Tuning a nanobody against a bacterial methionine sulfoxide reductase

The starting design is a 116-residue nanobody that sits against its target with all three CDR loops and a little of its framework. The target is peptide-methionine (R)-S-oxide reductase from Pseudomonadota. Every structure and binding outcome here comes from computational prediction rather than measurement.

Target sequence: MALAQKIEKLVLSDKEWRMKLTEKQFKILRKEGTEKPWSSPLNDEKREGVYHCAGCDLALFTSEMKYDSGTGWPSFYTHIEDALETKLDFKLIVPRTEYHCARCGGHQGHVFKDGPEPTGQRWCNNGEALRFVPHEKG

Starting nanobody: QVQLVESGGGLVQPRGSLRLSCAASGFTYETGLWSWYRQAPGKEREMVSTINIGINYTNYSDSVKGRFTISRDNAKNTVYLHMNSLKPEDTAVYYCNAFSGGMFPWGQGTQVTVSS

Folding the sequences together gives this model.
């Protein structure tokens, strides 16, 4: 049985990231910023496809994992295996669980336990941290 | 093995133009992130341009902005650097690099020499 392929880490300097990312993407992916609710066109994205990390292009979610949470941020009930890592975030009085791209460490958002079945999870993502790649019509 | 091959360098007069090519050989993931770097004698390698194909995003260092254009041929796994209004300070070995499931090894680069 072949082992699952490991995700190779991508480590770049802040200078390199500033060149590779728009200013808005950099603030979110590298400095843990949060976009305003209802600001992302991905809230209305309904096409079949894959959501990639905007920083390093790692596939993070498929369109089948996406749902309308009513919160104003793109929301997913699960993620592609091994694509994300989590940590506790103490910025607010009540800690939240932050998650980021497993490859480049780019901040994506926070995960909550108020999501739908089968996971009960809501992976709440900044749309600026994603790049949507629609499936080709086939 | 997967390898990046730079080409298109040469000797050119000031204010001249060149087009550099970066081709990936071997089997790769589709990639949206490509960068051109350059290294002049005695200097550190510096990033001069990058392209994120999927979101049609490009960026340039201040030293080349307005003179260089990065692009990709959609029919090929090849990225170009169109260099216009070349200056002697653009003299360097130019390297491309891409990230697709891992970092590609650096190639030998292609020499660009702008006569003074």

Residues are numbered sequentially along each chain, with no antibody numbering scheme. At the outset, the nanobody's framework residue M47 rests against target E16, M19 and K20. In CDR2, T50 touches target M19 and K20, Y57 lies along K20, L21 and T22, and Y57 and N59 hydrogen bond to the backbone of L21 and M19, respectively. In CDR1, Y29 and S35 hydrogen bond to target Q5 and K20. From CDR3, F99 reaches target L10 and R103.

Each variant is compared with the reference, meaning the best design so far, which at first is this one.

What does G32F do in CDR1? Predicted affinity rises. The glycine only grazes target D57, whereas the phenylalanine lies against both D57 and R131. The pose also shifts, bringing binder Y29 onto target H52 and binder F99 onto target G55 and C56. A flat ring can rest along an arginine side chain, and it plausibly fills space that glycine leaves empty, though the new pose may contribute too. This variant becomes the reference.

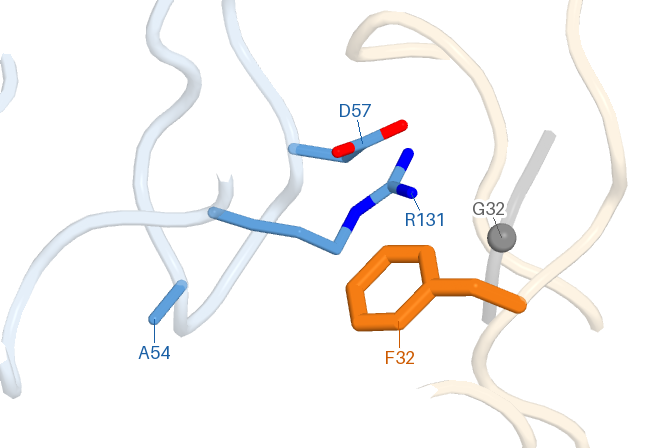
G32F beside target A54, D57 and R131, with the old side chain in gray, the new one in orange and target residues in blue. Throughout, dashed lines are the polar contacts of just the one model drawn; some don't hold up in repeat predictions, and the text doesn't count them.

How does S100D fare in CDR3? Predicted binding is far weaker. The serine makes only slight contact with target D57, and with aspartate in its place the nanobody has no reliable pose. Repulsion between two nearby carboxylates is a possible cause in this version of the loop, but there are no new contacts to check that against.

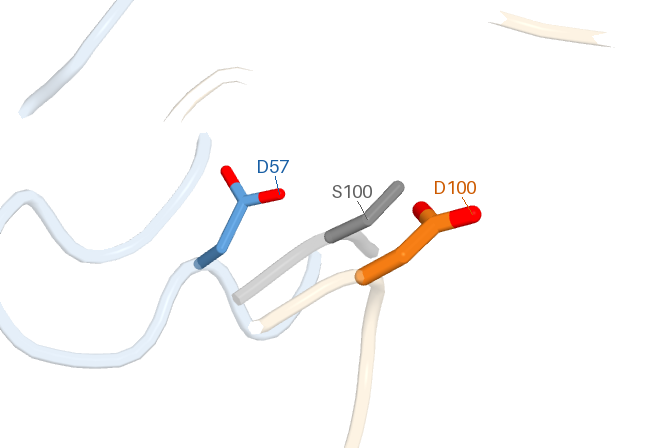
S100D and target D57.

What about F99W/G102S, both in CDR3? Predicted affinity falls sharply. In the reference, F99 nestles among target L10, K20, G55 and C56, while the backbone of G102 hydrogen bonds to target D57 and R103. The variant cannot be placed with confidence. Tryptophan may be too bulky for that space, or serine may alter the loop's shape, and the pair does not tell us which.

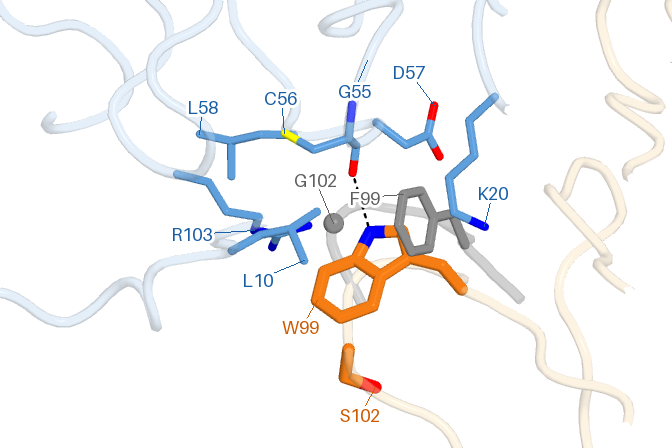
F99W/G102S among target L10, K20, G55, C56, D57 and R103.

What happens with F32M in CDR1? Predicted binding weakens. Methionine keeps the contact with target R131 but gives up D57. Three other contacts go as well: binder Y29 with target H52, L33 with K20, and F99 with G55. A flexible chain seems to brace this region less well than a broad ring, so F32 stays.

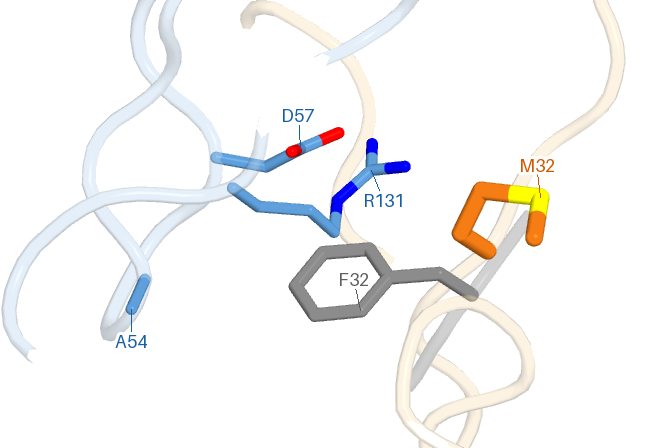
F32M near target A54, D57 and R131.

Where does S100K/G102V take CDR3? It brings a large drop in predicted affinity. The mutations replace the serine beside target D57 and the glycine whose backbone bonds to D57 and R103, and no dependable pose emerges. Lysine might look like a natural partner for D57, but it could also end up near the positive R103, and valine restricts the backbone more than glycine does. Neither effect is isolated here.

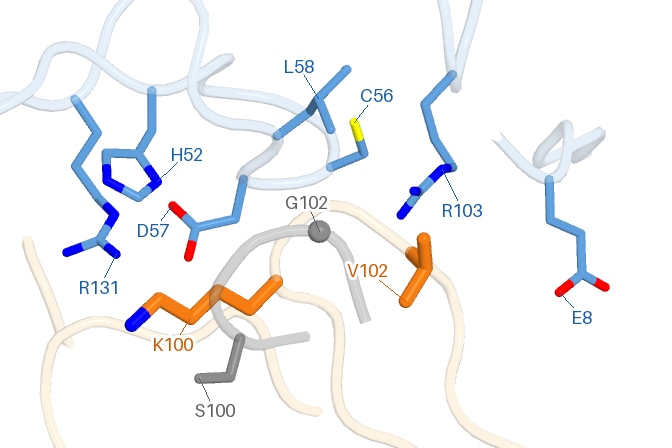
S100K/G102V overlaid on the reference pose, near target C56, D57, R103 and R131.

And L33K/N97K, in CDR1 and CDR3? Predicted binding is much weaker. Binder L33 rests against target K20, and N97 just brushes the same residue. With lysines at both positions, the binding mode becomes uncertain. Crowding two positive charges around a third is a likely problem.

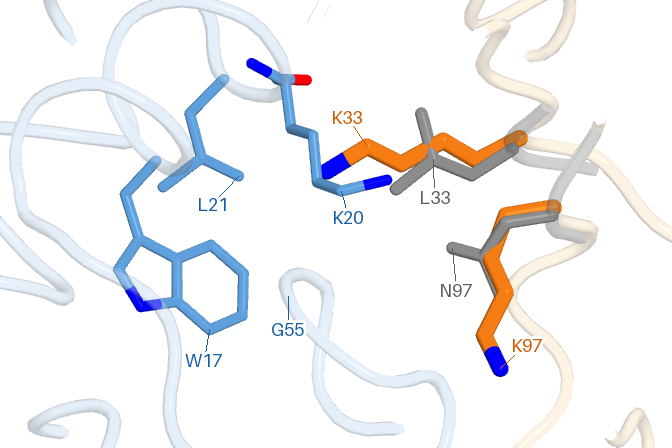
L33K/N97K overlaid on the reference pose, with target W17, K20, L21 and G55.

What comes of Y57Q/F99S, in CDR2 and CDR3? Predicted affinity falls a long way. Y57 covers target L21 and T22 and bonds to the L21 backbone, while F99 supplies the nonpolar surface facing target L10 and C56. The variant finds no convincing placement. Removing two rings may strip away too much contact, though either mutation could be mainly responsible.

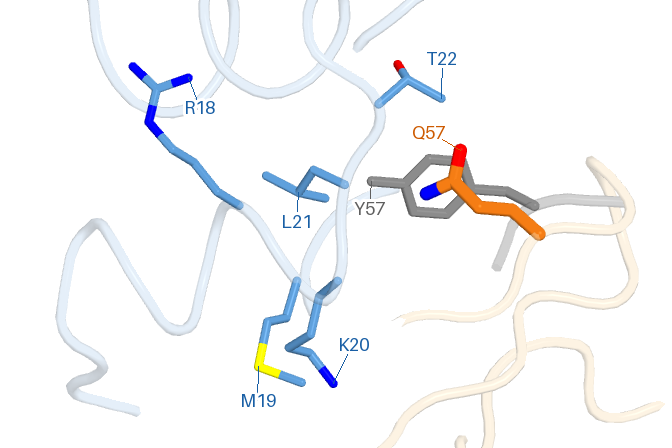
The Y57Q mutation beside target M19, K20, L21 and T22.

How does F32H/T50W/G101K, one mutation in each CDR, compare? Its predicted binding is far weaker, and its pose is unresolved. It changes the ring lying on target D57 and R131, a small residue at the edge of M19 and K20, and a glycine whose backbone bonds to D57. Tryptophan and lysine both add considerable bulk, so crowding is plausible, but the cause cannot be pinned on one position.

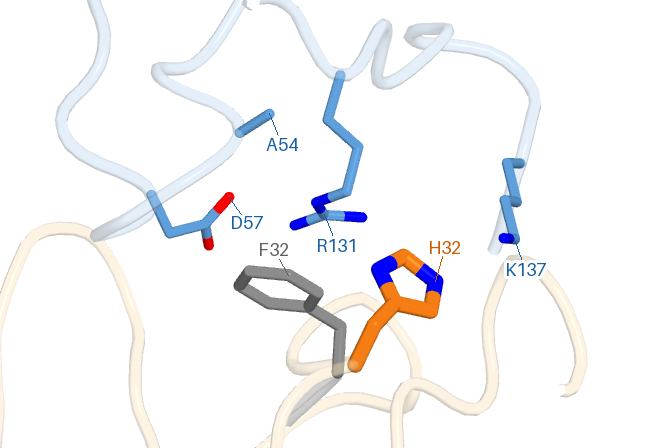
The F32H mutation overlaid on the reference pose, near target A54, D57 and R131.

What is the effect of N59H/F99G, in CDR2 and CDR3? Predicted affinity drops steeply. In the reference, N59 touches target M19 and hydrogen bonds to the backbone of R18. Histidine may not reproduce that geometry, and glycine at 99 leaves no side chain to meet target L10 and C56. With no trustworthy pose for the variant, both explanations remain guesses.

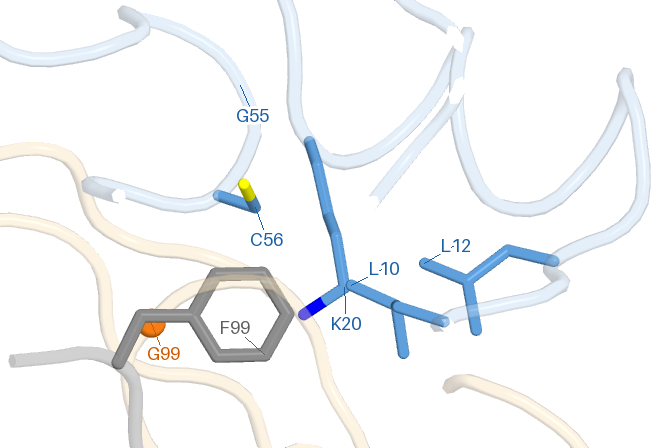
The F99G mutation overlaid on the reference pose, with target L10, K20, G55 and C56.

What does S35F do at the end of CDR1? Predicted binding becomes far weaker, and the nanobody no longer settles into a clear position. Serine's hydroxyl hydrogen bonds to target K20. Phenylalanine cannot make that bond and needs much more room. Since this is a single mutation, it suggests that the position needs something small, polar or both.

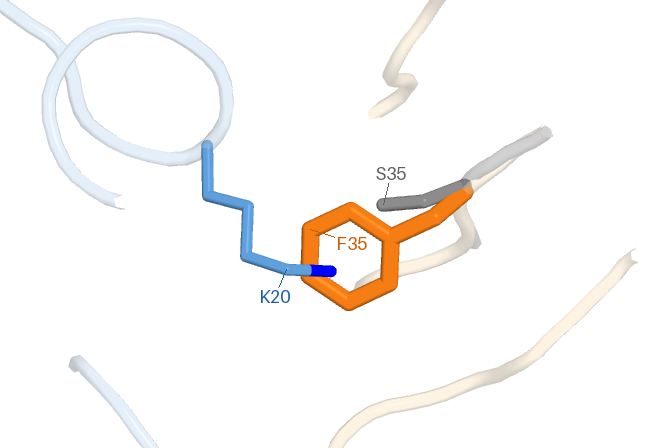
S35F overlaid on the reference pose, next to target K20.

How about G101S/G102T in CDR3? Predicted affinity goes up. Both glycines give up their backbone hydrogen bonds to target D57, and T102 keeps only a glancing contact with target R103. In exchange, the backbones of S100 and S101 now bond to R103. Arginine can donate hydrogen bonds to several carbonyls, and replacing two flexible glycines may favor a loop shape that offers them. The pair is carried forward in the new reference.

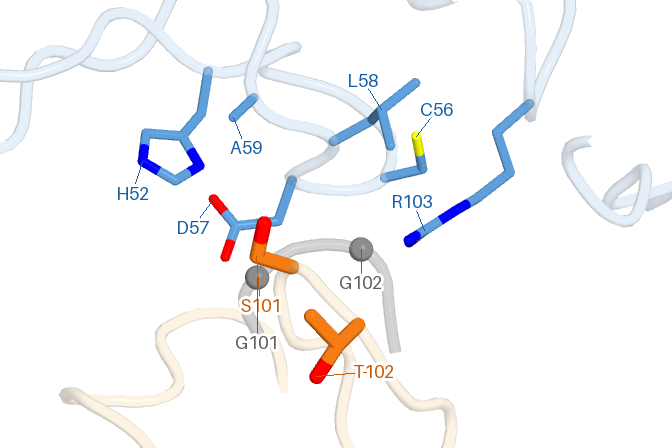
G101S/G102T near target C56, D57, L58 and R103.

What follows from T50V/Y57R/F99L, across CDR2 and CDR3? Predicted binding is stronger. Valine sits against target M19 and K20, which threonine was only skimming, and trading a hydroxyl for a methyl suits their nonpolar stretches. R57 keeps tyrosine's hydrogen bond to the target L21 backbone, but loses the one to M19 and the close fit over L21 and T22. L99 holds on to target L10 and C56 while releasing K20, and binder N52 gains a bond to the K20 backbone. No one mutation can claim the gain, and all three enter the reference.

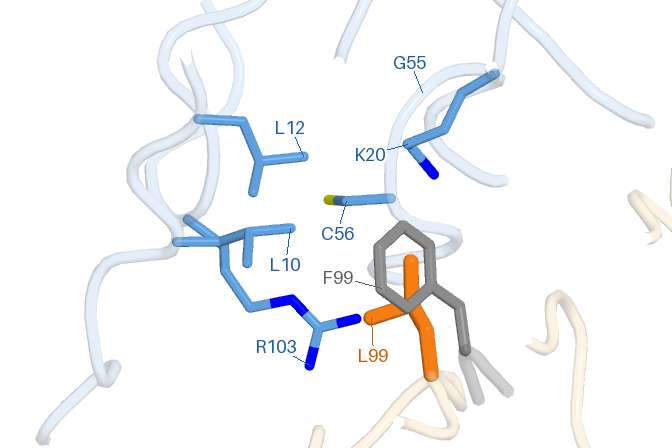
The F99L mutation among target L10, L12, K20, C56 and R103.

How does R57S/N59Q play out in CDR2? Predicted affinity declines. Both original residues hydrogen bond to the target backbone, R57 at L21 and N59 at M19. Serine makes no consistent contact, and glutamine still touches M19 but without the bond, so side-chain length may matter at both positions. Further away, binder M103 gains a backbone bond to target R103, but L99 loses target L10 and F104 loses target E8 and R103. The reference is unchanged.

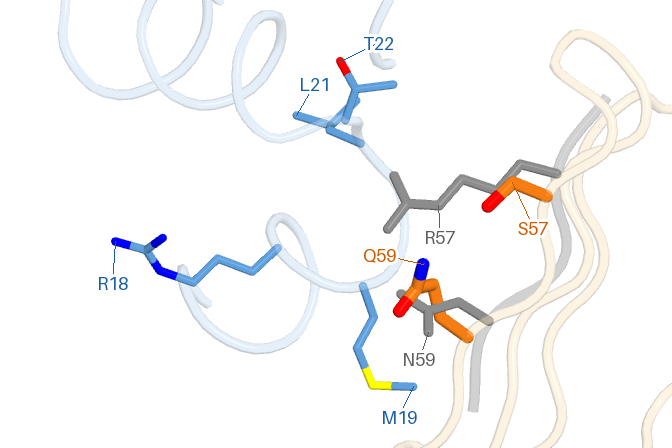
R57S/N59Q alongside target R18, M19, L21 and T22.

What happens with F32N/L33Y in CDR1? Predicted binding stays about the same. N32 retains target R131 but loses C56 and D57. Y33 leaves the leucine's contact with target K20, takes over D57 and hydrogen bonds to the A54 backbone, so one ring may be covering for the loss of the other. Binder R57 gains bonds to the target backbone at M19 and K20, while N52 and S101 lose their bonds to target K20 and R103. The reference keeps F32 and L33.

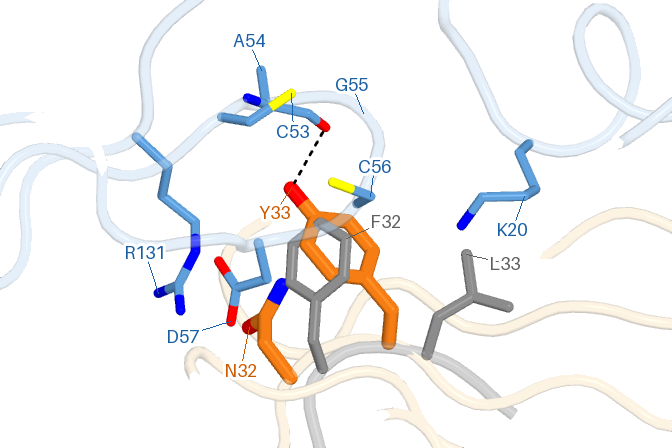
F32N/L33Y with target K20, A54, C56, D57 and R131.

And L33F/S100D, in CDR1 and CDR3? Predicted affinity rises. F33 lies against target K20 as leucine did, and D100 keeps serine's backbone bond to target R103. The changes appear elsewhere: binder F32 reaches target A54, framework Y37 meets target E16, and binder M103 adds a backbone bond to target R103. Meanwhile R57 loses its bond to target L21, and F104 moves off target E8 and R103.

S100D alone was very costly earlier, when position 100 sat beside target D57. With the loop now bonded to the positive R103, an acid may be easier to accommodate, although L33F could be driving the gain. Both mutations join the reference.

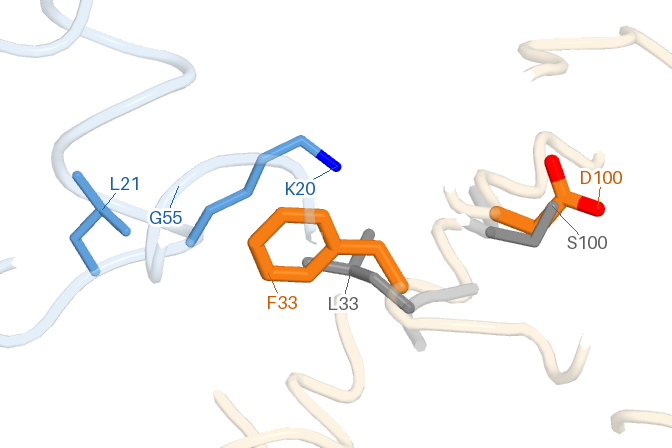
L33F/S100D, shown with target K20, L21 and G55.

What do the conservative swaps R57K/L99I do in CDR2 and CDR3? Predicted affinity is essentially unchanged. Lysine lacks arginine's contact with target T22, and isoleucine keeps target L10 but loses C56 and R103. Binder F104 trades target L12 for E8 and K9, which may offset those losses. The reference stands.

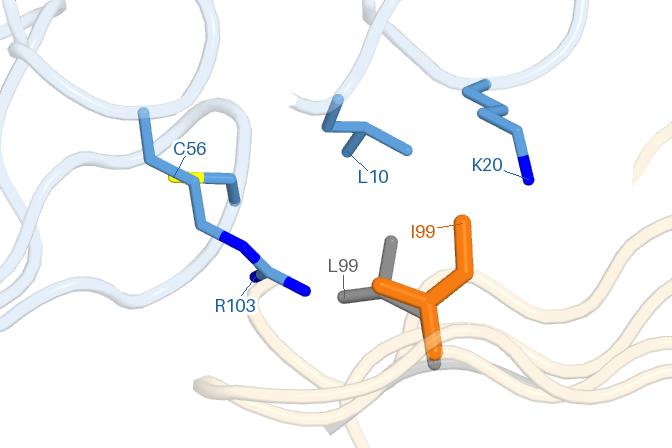
The L99I mutation near target L10, K20, C56 and R103.

The best design overall is therefore G32F/L33F/T50V/Y57R/F99L/S100D/G101S/G102T. Its predicted binding is far stronger than that of the starting nanobody, and its interface is modelled with confidence.

Final nanobody: QVQLVESGGGLVQPRGSLRLSCAASGFTYETFFWSWYRQAPGKEREMVSVINIGINRTNYSDSVKGRFTISRDNAKNTVYLHMNSLKPEDTAVYYCNALDSTMFPWGQGTQVTVSS

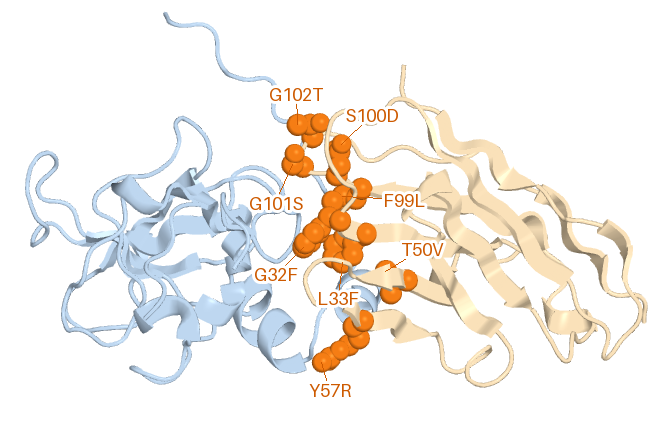
The whole final complex, with the target in pale blue, the nanobody in pale orange and side chains that differ from the start as orange spheres.

So what does this target want from a binder? The predictions favor surrounding its helical M19 and K20 with a mix of nonpolar and small polar side chains. Binder F33, M47 and V50 supply the nonpolar surface, S35 bonds to K20, and N52 and N59 bond to the target backbone. Y37 bonds to nearby target E16, while I55 and R57 touch target Q25 and T22.

On the target's loops, the predictions favor an aromatic ring in CDR1, with F32 spanning target A54, C56, D57 and the strand residue R131. They also favor a hydrophobic side chain such as leucine at binder position 99, joining F104 against target L10. Target R103 is best met by the CDR3 backbone, here at D100, S101 and M103.

The changes to avoid, by these predictions, are a bulky ring at binder position 35, methionine in place of F32, and adding lysines together at 33 and 97 beside target K20. Serine, glycine and tryptophan at 99 are suspect, though each was tried only alongside another mutation. Aspartate at 100 depends on its surroundings: it is disfavored in the glycine-rich loop next to target D57, yet belongs to the best design, where the loop engages R103.